# A minibinder against a Vibrio GNAT family acetyltransferase

Target, an acetyltransferase (GNAT) family protein from Vibrio: MLIRTEAPADILFIKQLLSSIFSSSEEVSLVTTLRENGRRTLSLVACTDEGEKIGYIMFSPLIVNGEDSHWQVISLVCIDEQYRGQGLATQLVKEGLNSLIEFGYPGCVVADNSSFWQKLGFRHVTLDFSKKLQIFSFNEQPFPQGDLSFGDEFDGLALAQMR

Starting minibinder: MVSEERKEEIKKLIEAIIRSYPGDMSQFGRQFPFVLEKNGGDSEKGRRRLRRVIENFLELMEAYEADLEEIAKELEEEE

This is the structural model for those sequences.
């Protein structure tokens, strides 16, 4: 499996991948508006050795008190159903986190309670009543305090989607 | 000749690429000042990180150029 940054020509293939995985247009709309609004901090594509695009992840900024906190949200992560159960989502997330650390971002957040994230180094926010948020602080940087938002692009959606 | 289906795909691809370009400029415009502020640029590690951010942006611009050139080449081959 090859993991690389998204290139401009990937856009239509990514739309097709998301449509096949989620059975809804909302996820395509999310990634499209994040790109167009300049809120795509990082996105990676997973490809087979034959070049088939089978996985995607996008990171976008966490907004706190109406301002960019520079913490990153996993906006969406998905693996083609035929390739699940092989640790590919783990690899894709690890590559994305390594890139964010390399660029000096303070940390990452995901809106998902599953134990998958804990194995990657995420932990629950102890002061969050929803208990849906998990965070990964890079170099023990403190999680920001205030009104949290993933941005208007997420209106009407479940938060970060993993499939 | 380029098929009607391929012409429609090319149109959609060009439109998507054009719509994404201003967002990528804006993202770099936020990323570089943030990294500069956090690293100051005075240490070797900080300068290396700043250089990598610029190089990553240039690689993205090269990908824009390469993808658009490939489309233009495909259209010429149908002449």
């Amino acid at each position: 499996m090859l993991i690389r940054t998204e290139a401009p020509a990937d856009i239509l293939f990514i739309k097709q991948l998301l449509s096949s995985i989620f059975s809804s247009s909302e996820e395509v709309s999310l990634v499209t508006t994040l790109r167009e609004n300049g809120r795509r901090t990082l996105s990676l594509v997973a490809c087979t050795d034959e070049g088939e695009k089978i996985g995607y992840i996008m990171f976008s900024p966490l907004i706190v008190n109406g301002e960019d906190s520079h913490w990153q949200v996993i906006s969406l992560v998905c693996i083609d159903e035929q390739y699940r159960g092989q640790g590919l989502a783990t690899q894709l997330v690890k590559e994305g986190l390594n890139s964010l650390i390399e660029f000096g971002y303070p940390g990452c957040v995901v809106a998902d309670n599953s134990s998958f994230w804990q194995k990657l180094g995420f932990r629950h926010v102890t002061l969050d009543f929803s208990k849906k948020l998990q965070i990964f602080s890079f170099n023990e940087q403190p999680f920001p305090q205030g009104d949290l938002s993933f941005g208007d692009e997420f209106d009407g959606l479940a938060l970060a989607q993993m499939r | 000749m380029v098929s009607e289906e391929r012409k429609e795909e090319i149109k959609k691809l060009i439109e998507a690429i054009i719509r994404s370009y201003p967002g990528d400029m804006s993202q770099f415009g936020r990323q570089f000042p943030f990294v500069l502020e956090k690293n100051g640029g005075d240490s070797e590690k900080g300068r290396r990180r700043l250089r990598r951010v610029i190089e990553n942006f240039l690689e993205l611009m090269e990908a824009y150029e390469a993808d658009l050139e490939e489309i233009a080449k495909e259209l010429e081959e149908e002449e």

All structures and changes in binding described here were predicted, not measured.

## The Pro8 and Phe103 regions of the target

Trial 1 combined I17F and F34N, and predicted affinity decreased sharply. On binder helix 1, Ile17 had rested against target Pro8, and Phe34 against target His70, Gly104 and Tyr105. The variant could not be placed reliably, so its contacts were unknown, but a small polar amide was probably a poor substitute for a ring lying among aromatic neighbors. The starting design remained the parent sequence.

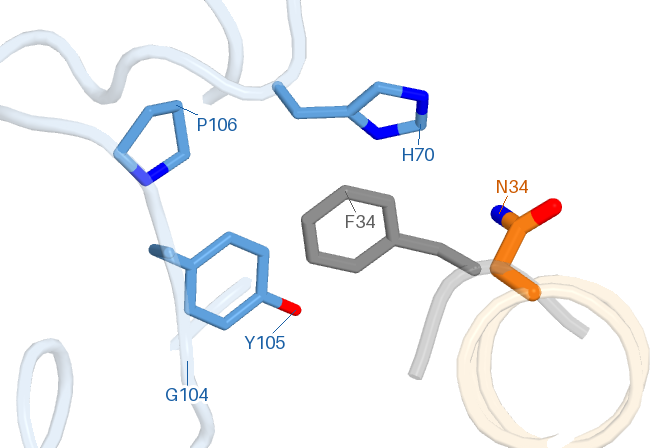
F34N laid onto the earlier pose, with the old side chain gray, the new one orange, and target His70, Gly104, Tyr105 and Pro106 blue. Each close-up shows one of several predicted models, with close polar atoms joined by dashes; only those that persist from model to model count as bonds in the text.

Trial 2, R19H with R52H, was computed to be strongly unfavorable. Binder Arg19 and Arg52 had formed salt bridges with target Glu36 and Glu102, respectively. His19 only grazed its glutamate, while His52, on helix 2, lay against target Phe103. Histidine is shorter than arginine and mostly uncharged, and the lost bridges offered the likeliest explanation.

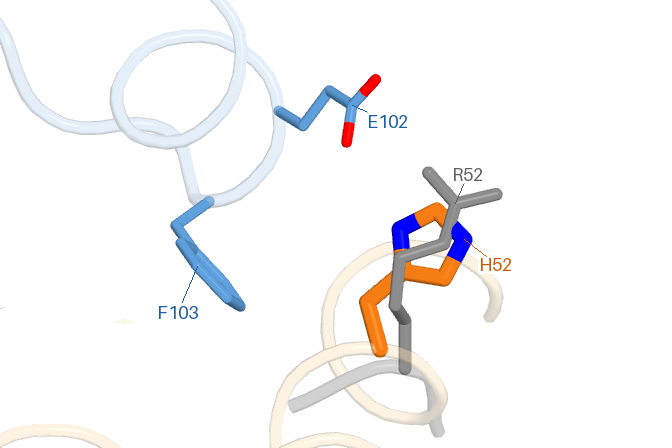
R52H beside target Glu102 and Phe103.

In trial 3, L13K and A63V were expected to reduce affinity greatly. Binder Leu13 had covered target Ala9 and Leu12, while binder Ala63 just reached target Ala7 and Pro8. No dependable pose emerged. A charge on this nonpolar patch may have been costly, as may a β-branched valine within helix 2.

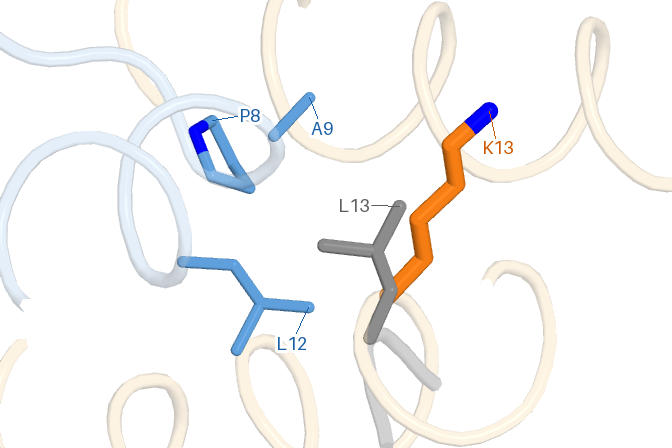
L13K laid onto the earlier pose, near target Pro8, Ala9 and Leu12.

Trial 4 paired L13W with R19Y and was predicted to be highly deleterious. Despite its size, binder Trp13 only skimmed target Pro8, Ala9 and Leu12. Binder Tyr19 stayed against target Glu36 but could not form the salt bridge. Aromatic bulk apparently replaced neither the fit of leucine nor the charge of arginine.

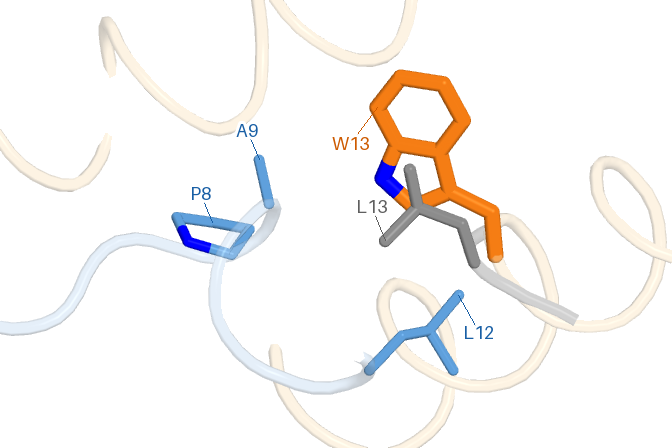
L13W with target Pro8, Ala9 and Leu12.

With A16F and A63E in trial 5, predicted affinity decreased steeply. Binder Ala16 had touched target Ile11; Phe16 also reached target Pro8 and Arg35, and binder Glu63 settled against target Ala7 and Pro8. Other contacts appeared too, but binder Leu13 and Ile17 lost their hold on the target helix running from Pro8 to Leu12. The larger side chains may have wedged that patch apart.

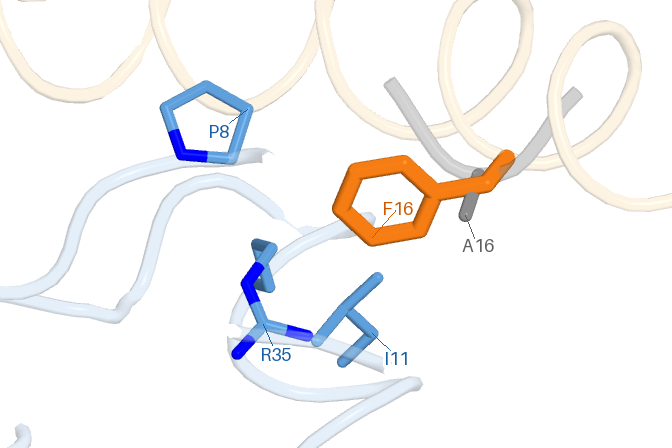
A16F among target Pro8, Ile11 and Arg35.

Trial 6 introduced I17H and R49I, and predicted affinity increased. Binder His17 kept the contact with target Pro8. On helix 2, Arg49 had hydrogen-bonded to the backbone of target Glu102 and leaned on target Phe103 and Gly104; Ile49 gave up the bond and lay against target Glu102 and Phe103. Binder Gln27 gained target Gly38, while packing was lost between binder Leu13 and target Ala9, and between binder Arg52 and target Glu102. Isoleucine's shape may have suited the surface by the target's phenyl ring, but neither edit was tested alone. Both entered the parent sequence.

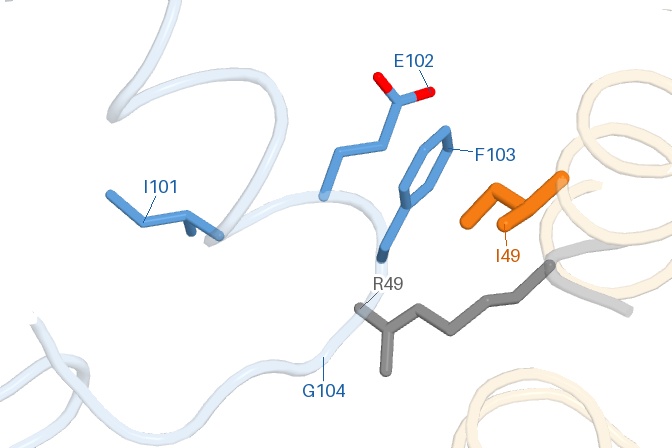
R49I beside target Ile101, Glu102, Phe103 and Gly104.

Trial 7, L13E with E37Y, was computed to be very unfavorable against this new parent sequence. Binder Leu13 had still touched target Leu12, whereas binder Glu37 had no lasting partner. The variant's placement was uncertain. A carboxylate facing leucine was a plausible liability, though the tyrosine could also have contributed.

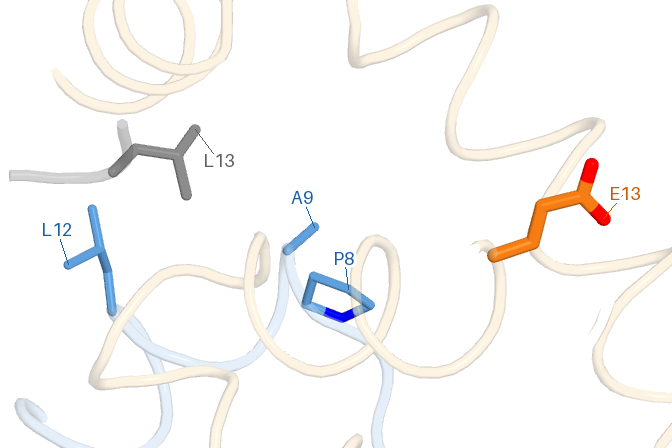
L13E laid onto the earlier pose, with target Pro8, Ala9 and Leu12.

F34R and V53M, in trial 8, were predicted to be strongly deleterious. The binder adopted a different pose, in which Arg34 formed a salt bridge with target Glu95 in place of the old ring contacts with target His70, Gly104 and Tyr105. Binder Val53 had touched target Phe103, but Met53 found no stable partner. The new ion pair apparently could not repay the lost packing.

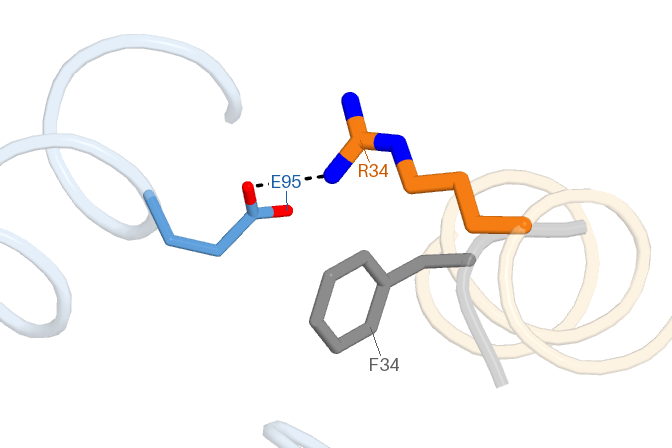
F34R and target Glu95, with the old binder laid onto the new pose.

## The Gly38 loop and the surrounding contacts

Trial 9 combined S26K and A72E, which were expected to enhance affinity. Binder Ser26 had made no persistent contact, whereas Lys26 reached Gly38 in a target loop. Binder position 72 stayed out of contact before and after. Packing of binder Ile49 against target Glu102 was lost, as was that of binder Asp67 against target Ala9. Lysine's longer reach was the most visible explanation, although an indirect effect of Glu72 on helix 2 could not be excluded. Both edits were carried forward in the parent sequence.

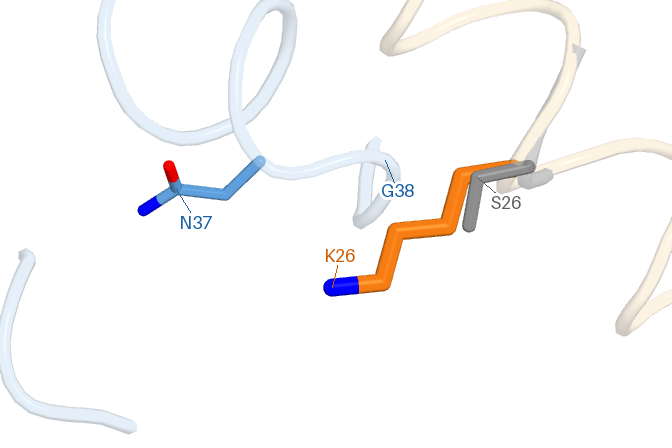
S26K next to target Asn37 and Gly38.

In trial 10, E37Y and Y64L brought a large decrease in predicted affinity. Binder Tyr64 had lain against target Pro8, and aromatic rings often pair well with proline. Removing the ring may have mattered, but the variant had no trustworthy pose in which to check, and the effect of binder Tyr37 could not be separated.

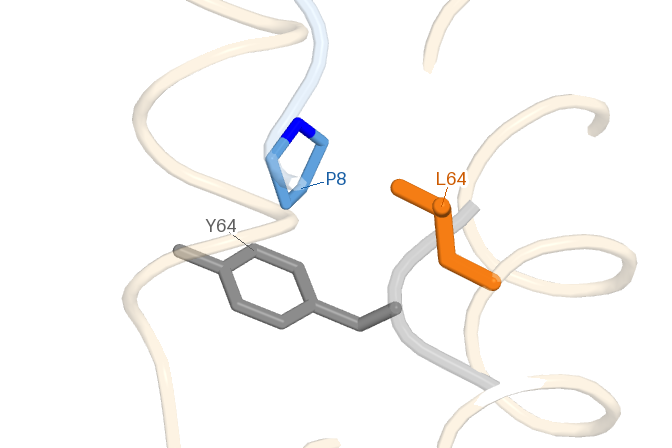
Y64L laid onto the earlier pose, beside target Pro8.

Trial 11, Q27V with F34L, was computed to be markedly unfavorable. Binder Gln27 had spanned target Gly38 and Arg40; valine kept the glycine but exchanged the arginine for target Thr41. Binder Leu34 retained target His70 and Tyr105 but lost Gly104. Binder Asn39 also lost its hydrogen bond to the backbone of target Phe103. Despite some new helix 2 contacts, the smaller side chains seemed to fill their sites less well.

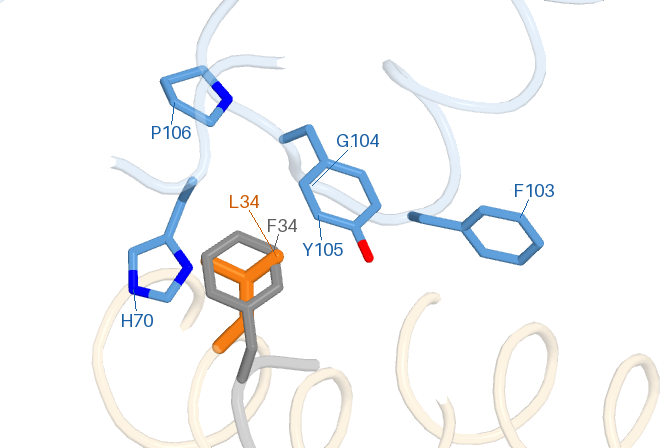
F34L with target His70, Phe103, Gly104, Tyr105 and Pro106.

L13E and Q27E, in trial 12, were expected to reduce affinity substantially. Contacts at the edited positions hardly changed: binder Glu13 still met target Leu12, and binder Glu27 still met target Gly38 and Arg40, though without a salt bridge. Elsewhere, binder Lys12 lost target Leu12 while other contacts formed. The contacts alone did not explain the result; partly burying uncompensated charges was a possible cause.

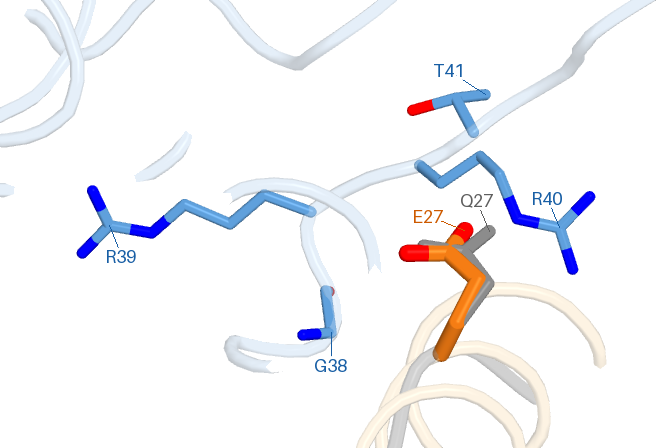
Q27E against target Gly38, Arg39, Arg40 and Thr41.

Trial 13 joined S20A to Y64L, and predicted affinity decreased greatly. Binder Ser20 had sat against target Arg35, which alanine only brushed. Leu64 lost target Pro8, and nearby binder Asp67 lost its hydrogen bond to the backbone of target Ala9. New hydrogen bonds from binder His17 and Gln31 to the target backbone did not make up the difference, perhaps because this part of helix 2 had loosened.

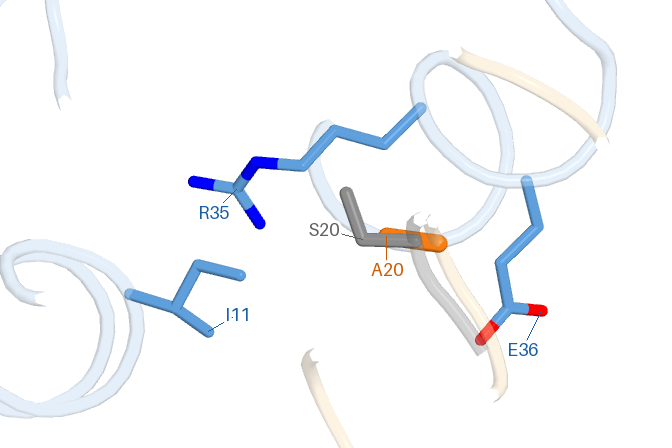
S20A near target Ile11, Arg35 and Glu36.

Trial 14, Q27E with E37Y, was predicted to be severely deleterious. No reliable pose showed whether binder position 27 still met target Gly38 and Arg40. Every variant containing E37Y had this uncertainty, whereas Q27E had allowed a defined pose in trial 12. That cast suspicion on replacing binder Glu37, although no direct contact accounted for it.

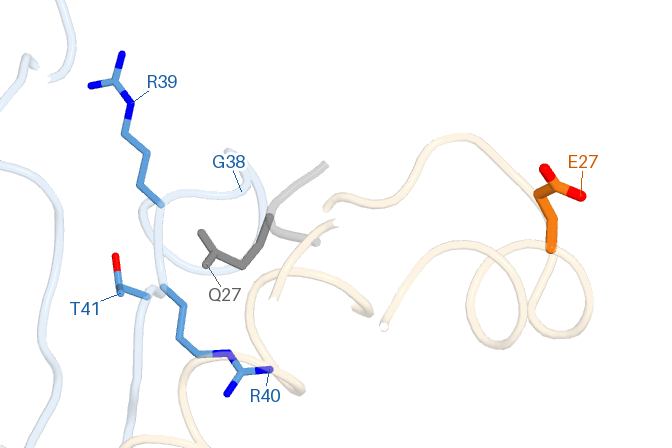
Q27E laid onto the earlier pose, alongside target Gly38, Arg39, Arg40 and Thr41.

In trial 15, Q27L and K38H were computed to be highly unfavorable. Binder Leu27 touched target Arg40 and Thr41 but left Gly38. Binder position 38 traded glancing contacts with target Phe103 and Gly104 for an equally faint one with target His70. Taken with the valine and glutamate variants, this suggested that the loop preferred a neutral polar side chain at binder position 27.

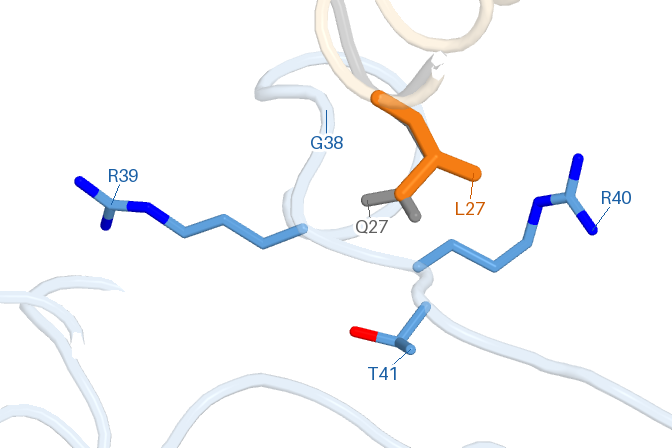
Q27L beside target Gly38, Arg39, Arg40 and Thr41.

## Around target Phe103 and Gly104

Trial 16 paired F34L with I49L, and predicted affinity decreased sharply. The pose shifted, leaving binder Leu34 without a steady partner and placing binder Leu49 against the target's Asp49 instead of its Phe103. Binder Asn39 and Arg52 also lost target Phe103. Since Leu34 had stayed in contact in trial 11, side-chain branching at binder position 49 may have helped determine the pose.

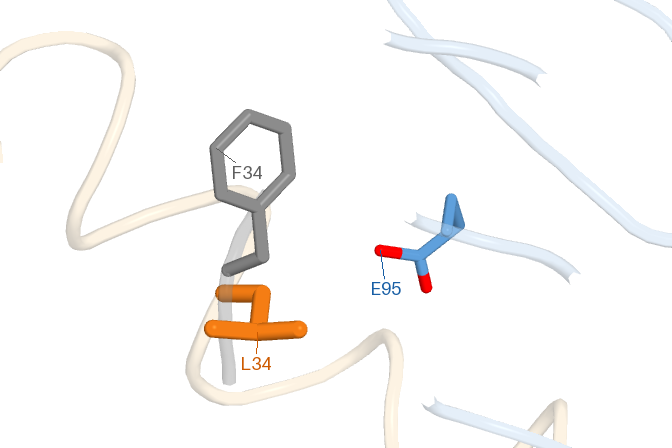
F34L and target Glu95, with the old binder laid onto the new pose.

Q27E and N39K, in trial 17, were expected to reduce affinity by a wide margin. Binder Glu27 again kept target Gly38 and Arg40 without forming a salt bridge. Binder Lys39 lost asparagine's hydrogen bond to the backbone of target Phe103 and only grazed that residue and target Gly104. The missing bond, the new charges or both could have been responsible, and the parent sequence was retained.

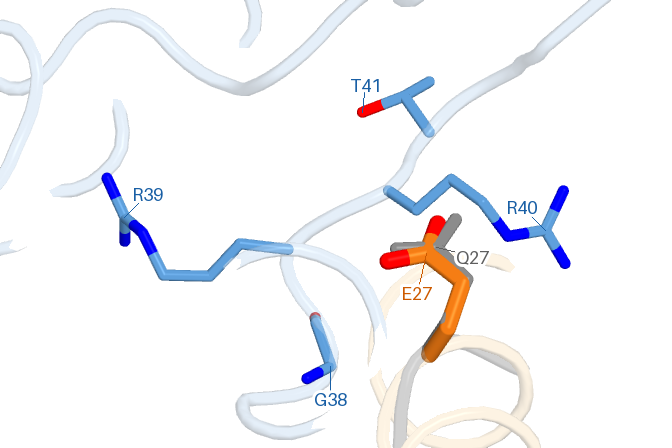
Q27E with target Gly38, Arg39, Arg40 and Thr41.

## The interface as a whole

The design with the best predicted affinity carried I17H, S26K, R49I and A72E: MVSEERKEEIKKLIEAHIRSYPGDMKQFGRQFPFVLEKNGGDSEKGRRILRRVIENFLELMEAYEADLEEIEKELEEEE

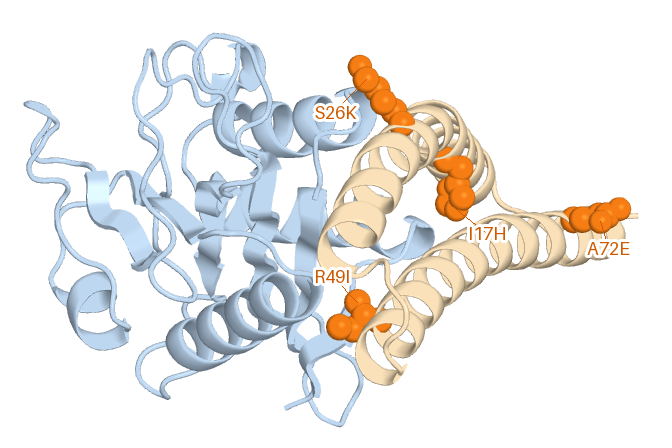
The whole final complex, with the target pale blue, the binder pale orange and the side chains that differ from the start as orange spheres.

Because edits always came in pairs, preferences at single positions remained inferences. Along the target helix from Pro8 to Leu12, the predictions favored an aliphatic Leu13, a small Ala16 and Ala63, and an aromatic Tyr64 on the binder, with His17 accommodated beside the proline. Around target His70 and Phe103 to Tyr105, they favored the binder's aromatic Phe34, β-branched Ile49 and Val53, and Asn39 as a hydrogen-bond partner for the backbone.

At the target's Gly38 loop, the favored binder had a neutral polar Gln27 and a long Lys26, with Ser20 against nearby target Arg35. It also kept complementary charges: binder Arg19 and Arg52 met target Glu36 and Glu102, while the unedited binder Asp24 and Arg30 met target Arg40 and Asp68.

The predictions disfavored binders with charge or extra bulk at positions 13 and 63, a large ring at 16, shorter replacements for the bridging arginines, or tyrosine at 37. Every tested replacement of binder Gln27, Phe34 or Tyr64 was likewise accompanied by a large predicted loss of affinity, even when new contacts formed elsewhere.